# Tuning a nanobody against a Rap1a immunity protein domain

A phenylalanine on one of the target's helices stands out at this site, with hydrophobic neighbours on one side and aspartates farther back along the helix. The target is a Rap1a immunity protein domain-containing protein from Alphaproteobacteria, and the binder is a nanobody.

Target sequence: MMKFNKSLFCMVLTLSAQGLQAQDSEGMKLTSDGRFPMVEELCGLVIGDAFAKLTMLKRQNGSPMSEVMADALDADKTFGLSGTMREMVIDAYERPRFSTKEHRERAVADFANEWMLSCYKAQR

Starting nanobody: QVQLQESGGGLVQAGGSLRLSCAASGSTELIGSMGWYRQAPGKEREFVAGIIGRVVTYYADSVKGRFTISRDNDTVYLQMNSLKPEDTAVYYCAATEGLLVYRPSAVSYWGQGTQVTVSS

Modelled complex:
Amino acid sequence: MMKFNKSLFCMVLTLSAQGLQAQDSEGMKLTSDGRFPMVEELCGLVIGDAFAKLTMLKRQNGSPMSEVMADALDADKTFGLSGTMREMVIDAYERPRFSTKEHRERAVADFANEWMLSCYKAQR
Amino acid sequence: QVQLQESGGGLVQAGGSLRLSCAASGSTELIGSMGWYRQAPGKEREFVAGIIGRVVTYYADSVKGRFTISRDNDTVYLQMNSLKPEDTAVYYCAATEGLLVYRPSAVSYWGQGTQVTVSS
């Protein structure tokens, strides 16, 4: 039975709403022009396509968790994600690793969609 | 196996612009993230810019606001504006099977390098 840590995920997404305040805190650099991404970019391209897809791809390819976690912690710090990447790695390594290409690709797609869905829900 | 091929280097006057390209070929489904490093004569190779997926970018402080990294499929670009003599270096394309390329130990594949020379 798989669980998301909604409190850490909610913290990241409530901070994104603070982008409408004139606070000059350089917590996230998700686009080349420095603007905070709209929900479709954040949830679709950043969370789903970039972070979640790549995280599960490493899990399915058998990467050591210590290596993937080190990258994730650096990403949390670099982009100000309040531990979201840490929780994403934990979630990925709680899930099964598959031996066939078809099942691995499905696992990657499903993981990305679940994180994308959670992101959209938190942005309501 | 992944091969990385840089292009677009050359000689440019200070204040000018240059656009580097890096085409990845081979088993490119293994590539998670790509980026650029540079090495000036007598110096260690240093991180310049990286991109995760298609939109998540990050830069060395020395190039922020002047350089822009972008990606189209398996080709990564580095648009270099407002070039300075200290930007003179061999620029290397880097790719990783992981999330970030800014630590050299995380780089899985290196290109051959392309020379950029900025004259005063």

Numbering runs sequentially along each chain, without an antibody scheme. All structures here are predicted, and the binding outcomes are computed from them, not measured.

That phenylalanine is target F79. At the start, the binder surrounds it with I52, V56 and Y58 from CDR2 and L100 from CDR3. Binder R54 forms a salt bridge with target D49, and binder R103 pairs with target D71 and D74. Each design mutates the parent, meaning the best sequence so far.

## G98F

G98F, in CDR3, is predicted to bind more tightly and becomes the parent. The glycine only grazes target K58 and D71, whereas the phenylalanine packs against both and against L54, T55 and V68. The ring probably fills space that glycine leaves empty. Next door, binder L99 trades its packing against target D71 for F51.

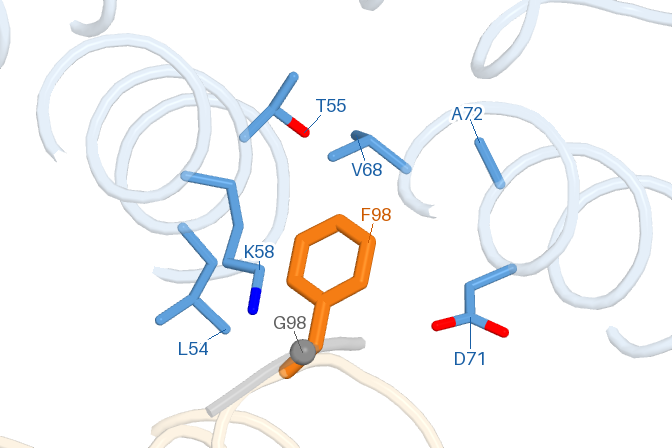
G98F, with the old residue in gray, the new one in orange, and target residues including L54, T55, K58, V68 and D71 in blue. Each close-up shows one of several predicted models, with close polar atoms joined by dashes; the description keeps to bonds found in a majority of the models.

## G32E

In CDR1, G32E is expected to hurt. The glycine just brushes target L54, and with glutamate the model finds no reliable arrangement of the complex. A bulkier, charged group may fit poorly beside that leucine, so the parent keeps G32.

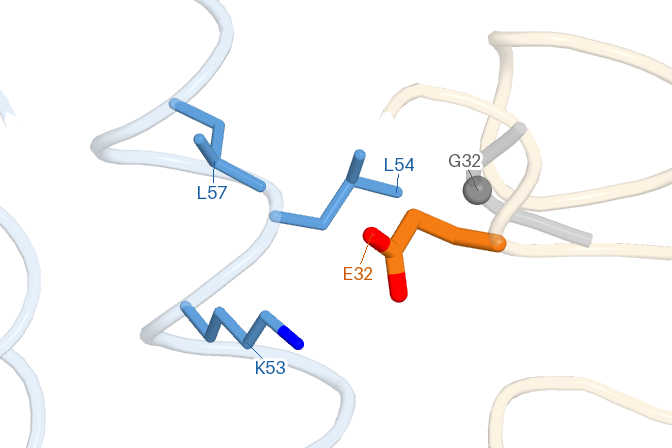
G32E near target K53, L54 and L57.

## L99R

The CDR3 mutation L99R is predicted to be severely damaging and is dropped. The leucine lies against target F51 and L54, while the arginine design cannot be placed with confidence. The likely cost is putting a charge into a hydrophobic patch.

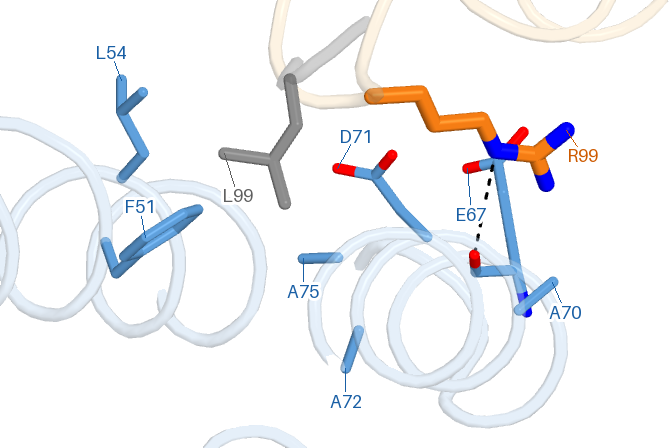
L99R among target residues including F51, L54, D71 and A75.

## S105G

S105G is predicted to be tolerated, leaving the parent unchanged. Neither serine nor glycine holds a lasting contact with the target from this part of CDR3, so there seems little to lose.

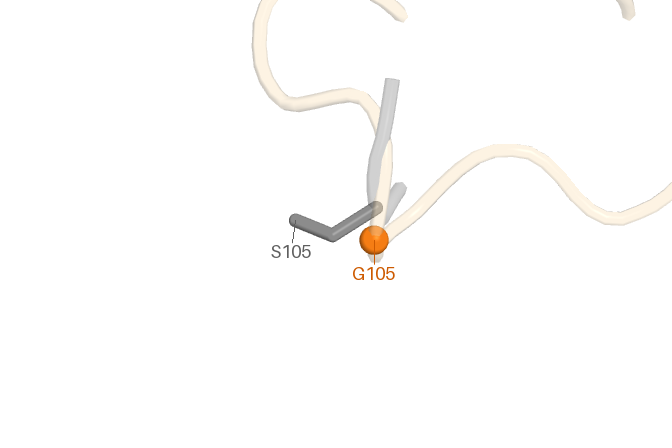
S105G, with no target residue close enough to draw.

## L100T

With L100T, the nanobody is predicted to bind more weakly. The CDR3 leucine spans target D74, A75 and F79, and the threonine design gives no dependable model. A shorter, polar, beta-branched side chain may cover that stretch of helix less well. Leucine stays.

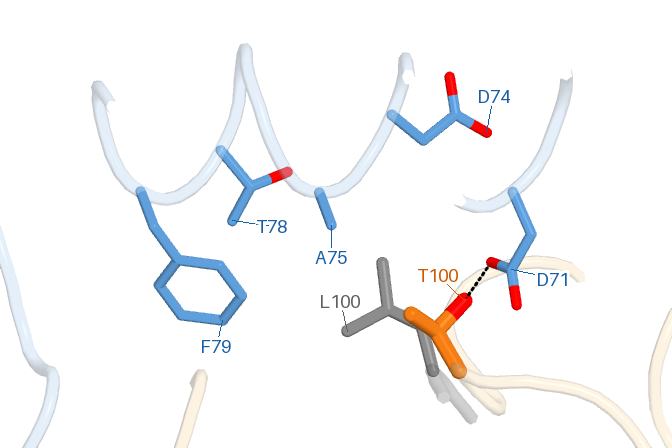
L100T beside target D71, D74, A75, T78 and F79.

## V55E

V55E, in CDR2, is expected to hurt badly and is discarded. The valine rests on target L45, a simple hydrophobic pairing. No trustworthy placement emerges with glutamate, but pulling a carboxylate away from water to face a leucine is plausibly expensive.

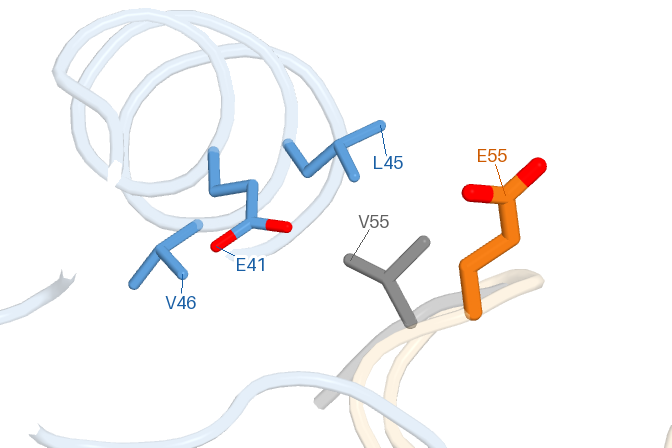
V55E with target E41, L45 and V46.

## Y59R

Predicted binding hardly moves with Y59R. The CDR2 tyrosine leans on S32 in a target loop, and arginine only skims M28 and S32. The tyrosine's contact appears to contribute little, though the parent retains it.

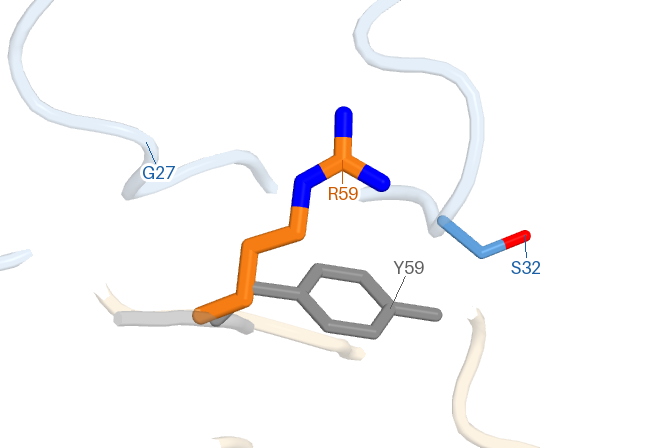
Y59R near target G27 and S32.

## L100I

L100I is predicted to be damaging, so leucine remains at this CDR3 position. Isoleucine keeps target D74 and A75 but loses F79. New hydrogen bonds, from binder K64 to the backbone of target E26 and from the binder L99 backbone to target D71, do not compensate. Taken with L100T, this suggests that leucine's shape matters beyond its hydrophobicity, since both replacements branch closer to the backbone.

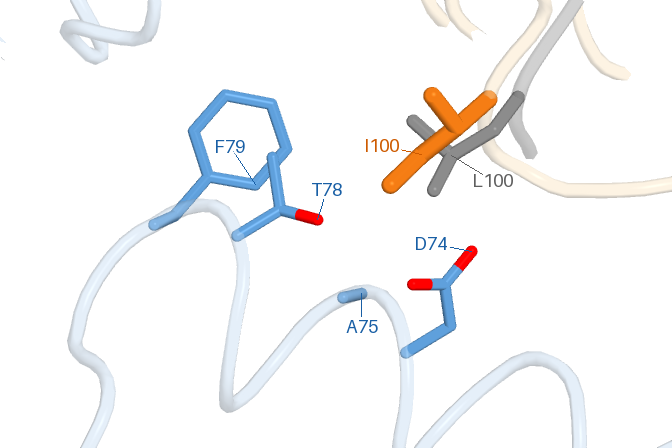
L100I beside target D74, A75, T78 and F79.

## L99F

L99F is predicted to bind about as well as the parent and is not adopted. The ring keeps leucine's partners, target F51 and L54, adds T55, D71, A72 and M85, and the residue's backbone hydrogen bonds to D71. Binder I52, V55 and K64 also gain contacts. Meanwhile, binder F98 loses target L54, T55 and V68. The adjacent CDR3 rings may compete for one surface, cancelling the gains.

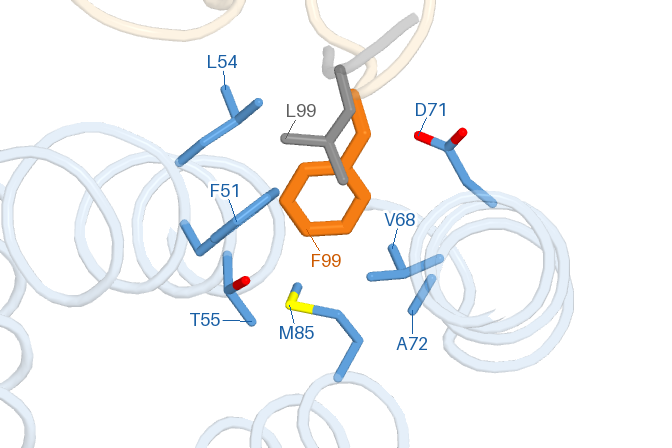
L99F among target residues including F51, L54, T55, D71 and M85.

## R54F

In CDR2, R54F is expected to make little difference, and arginine stays. Although R54 pairs with target D49 in the starting model, it makes only glancing contact in this parent. Phenylalanine finds no steady partner, so the charge pair looks dispensable here.

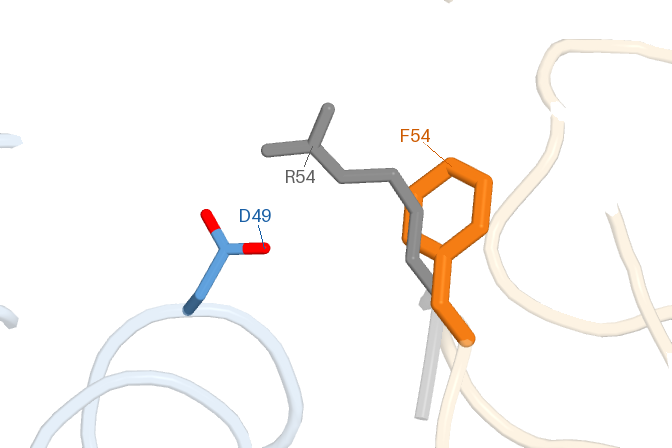
R54F near target D49.

## F98K

F98K is predicted to be tolerated, without displacing the parent. Of the ring's broad footprint, lysine retains only target D71. Elsewhere in CDR3, the E97 backbone gains a hydrogen bond to target K58, and binder L99 shifts from target F51 to D71. These adjustments, and a positive charge near an aspartate, may offset the lost packing.

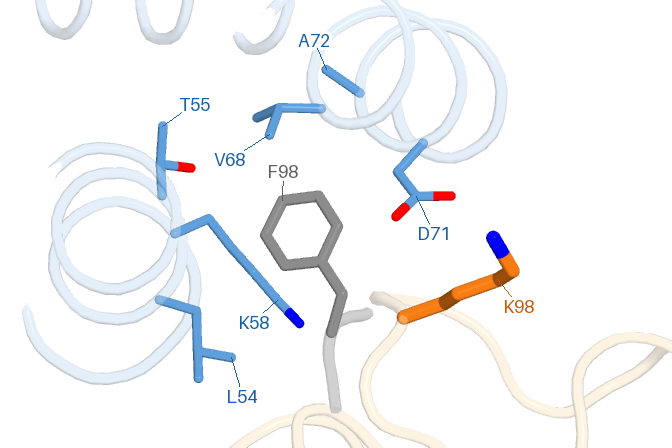
F98K with target residues including L54, K58, V68 and D71.

## Y102W

Weaker binding is predicted for Y102W, which is set aside. In this parent, the CDR3 tyrosine sits against target M28, whereas tryptophan contacts T78 instead. The larger ring may be unable to settle where tyrosine does.

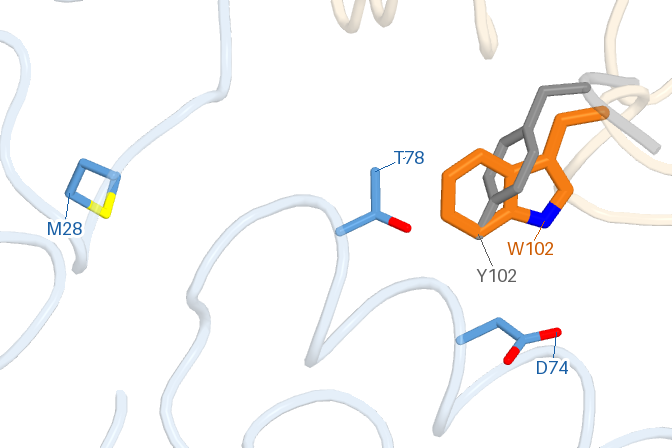
Y102W near target M28, D74 and T78.

## Y102R

Y102R is expected to be roughly neutral. Arginine also gives up target M28, but it forms a salt bridge with D74 and a hydrogen bond to T78. Binder V55 gains backbone hydrogen bonds with target T31 and S32. These polar interactions may repay the loss in a way tryptophan does not. The parent keeps tyrosine.

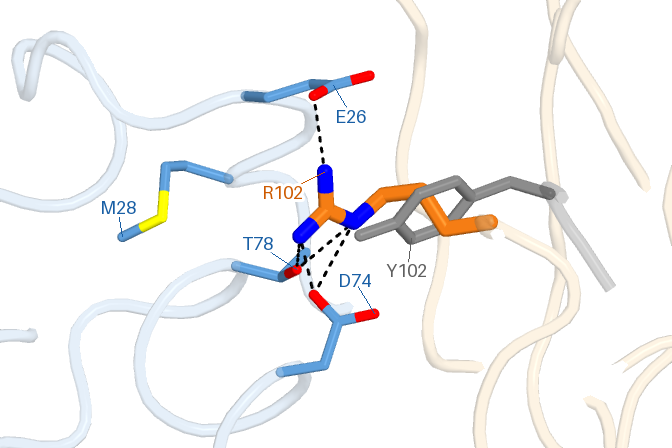
Y102R near target E26, M28, D74 and T78.

## V56M

The CDR2 mutation V56M is expected to hurt and is not kept. Methionine retains valine's contacts with target V46, F51 and F79 and adds target L30, while binder F98 loses target T55. The longer side chain may crowd this hydrophobic cluster and shift the neighbouring interface.

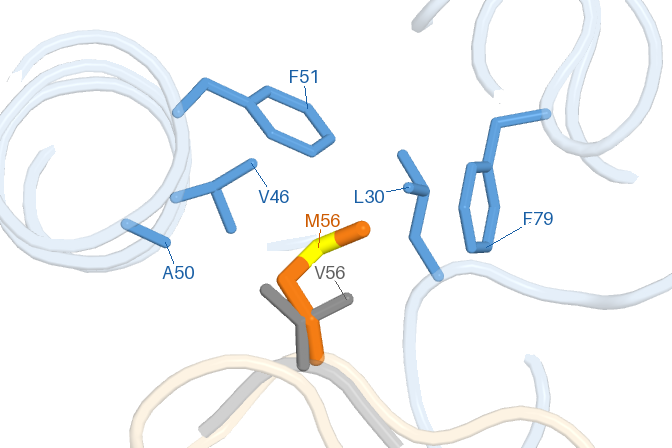
V56M among target L30, V46, A50, F51 and F79.

## F98I

F98I is predicted to bind far more weakly, so F98 stays. The ring reaches target L54, T55, K58, V68 and D71, but isoleucine yields no credible complex to compare. Because lysine is tolerated, lost aromaticity alone is an unlikely cause. Beta branching may disturb CDR3 in a way that glycine, phenylalanine and lysine do not.

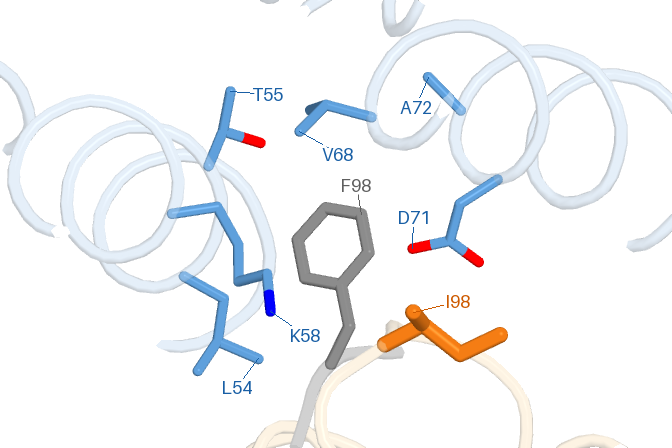
F98I with target residues including L54, T55, V68 and D71.

## Y58F

Y58F, in CDR2, is predicted to be strongly advantageous and joins G98F in the new parent. Both rings lie against target M28 and F79, and they differ only by a hydroxyl. Around them, binder Y102 picks up target F79 as binder V56 and L100 release it. Binder L100 also gains target D71, and binder L99 loses target L54. The contacts do not explain so large a gain, though removing a polar group from hydrophobic surroundings may contribute.

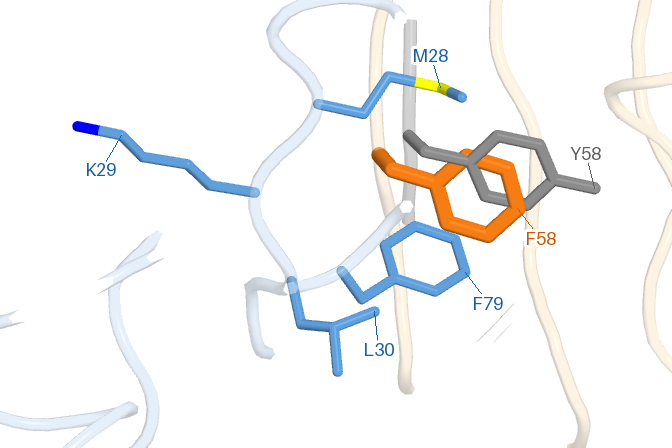
Y58F beside target M28, K29, L30 and F79.

## L30W

Against this new parent, L30W in the binder's CDR1 is predicted to be damaging and is dropped. Leucine has no persistent target contact, while tryptophan reaches target N61. That added contact leaves the loss unexplained.

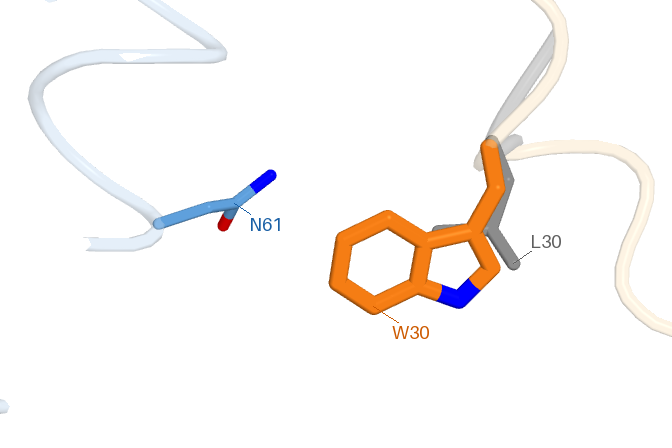
Binder L30W near target N61.

## G98F+Y58F

The best design is G98F+Y58F. It is predicted to bind far more tightly than the starting nanobody, with moderate confidence in the modelled interface.

Its sequence: QVQLQESGGGLVQAGGSLRLSCAASGSTELIGSMGWYRQAPGKEREFVAGIIGRVVTFYADSVKGRFTISRDNDTVYLQMNSLKPEDTAVYYCAATEFLLVYRPSAVSYWGQGTQVTVSS

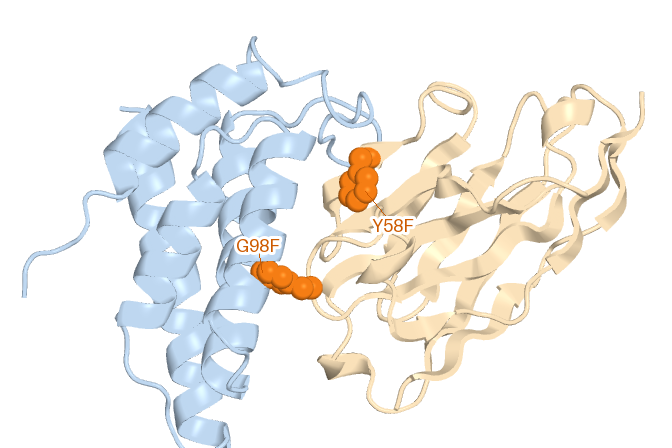
The whole G98F+Y58F complex, with the target in pale blue, the binder in pale orange and the mutated side chains as orange spheres.

## What this target wants

The predictions favor a hydrophobic interface carried by CDR2 and CDR3. In CDR2, that means phenylalanine over tyrosine at 58, facing target M28 and F79, and compact valines at 55 and 56 against target L45 and V46. In CDR3, position 98 does best with a sizeable side chain without beta branching, phenylalanine or lysine. Position 99 suits leucine or phenylalanine against target F51, and position 100 prefers leucine. At 102, tyrosine and arginine both serve, and each can make a polar contact with target D74.

Other modelled contacts remain untested by mutation: binder F47 on target M28, binder I52 on target F51 and F79, binder T57 hydrogen bonding to target T31, and binder R103 pairing with target D74. Binder positions 54, 59 and 105 accept the one change tried at each.

The predictions disfavor glutamate at 32 or 55, arginine at 99, beta branching at 98 or 100, methionine at 56, and tryptophan at 30 or 102. On this surface, they favor a side chain that fits its neighbours over one that simply touches more of the target.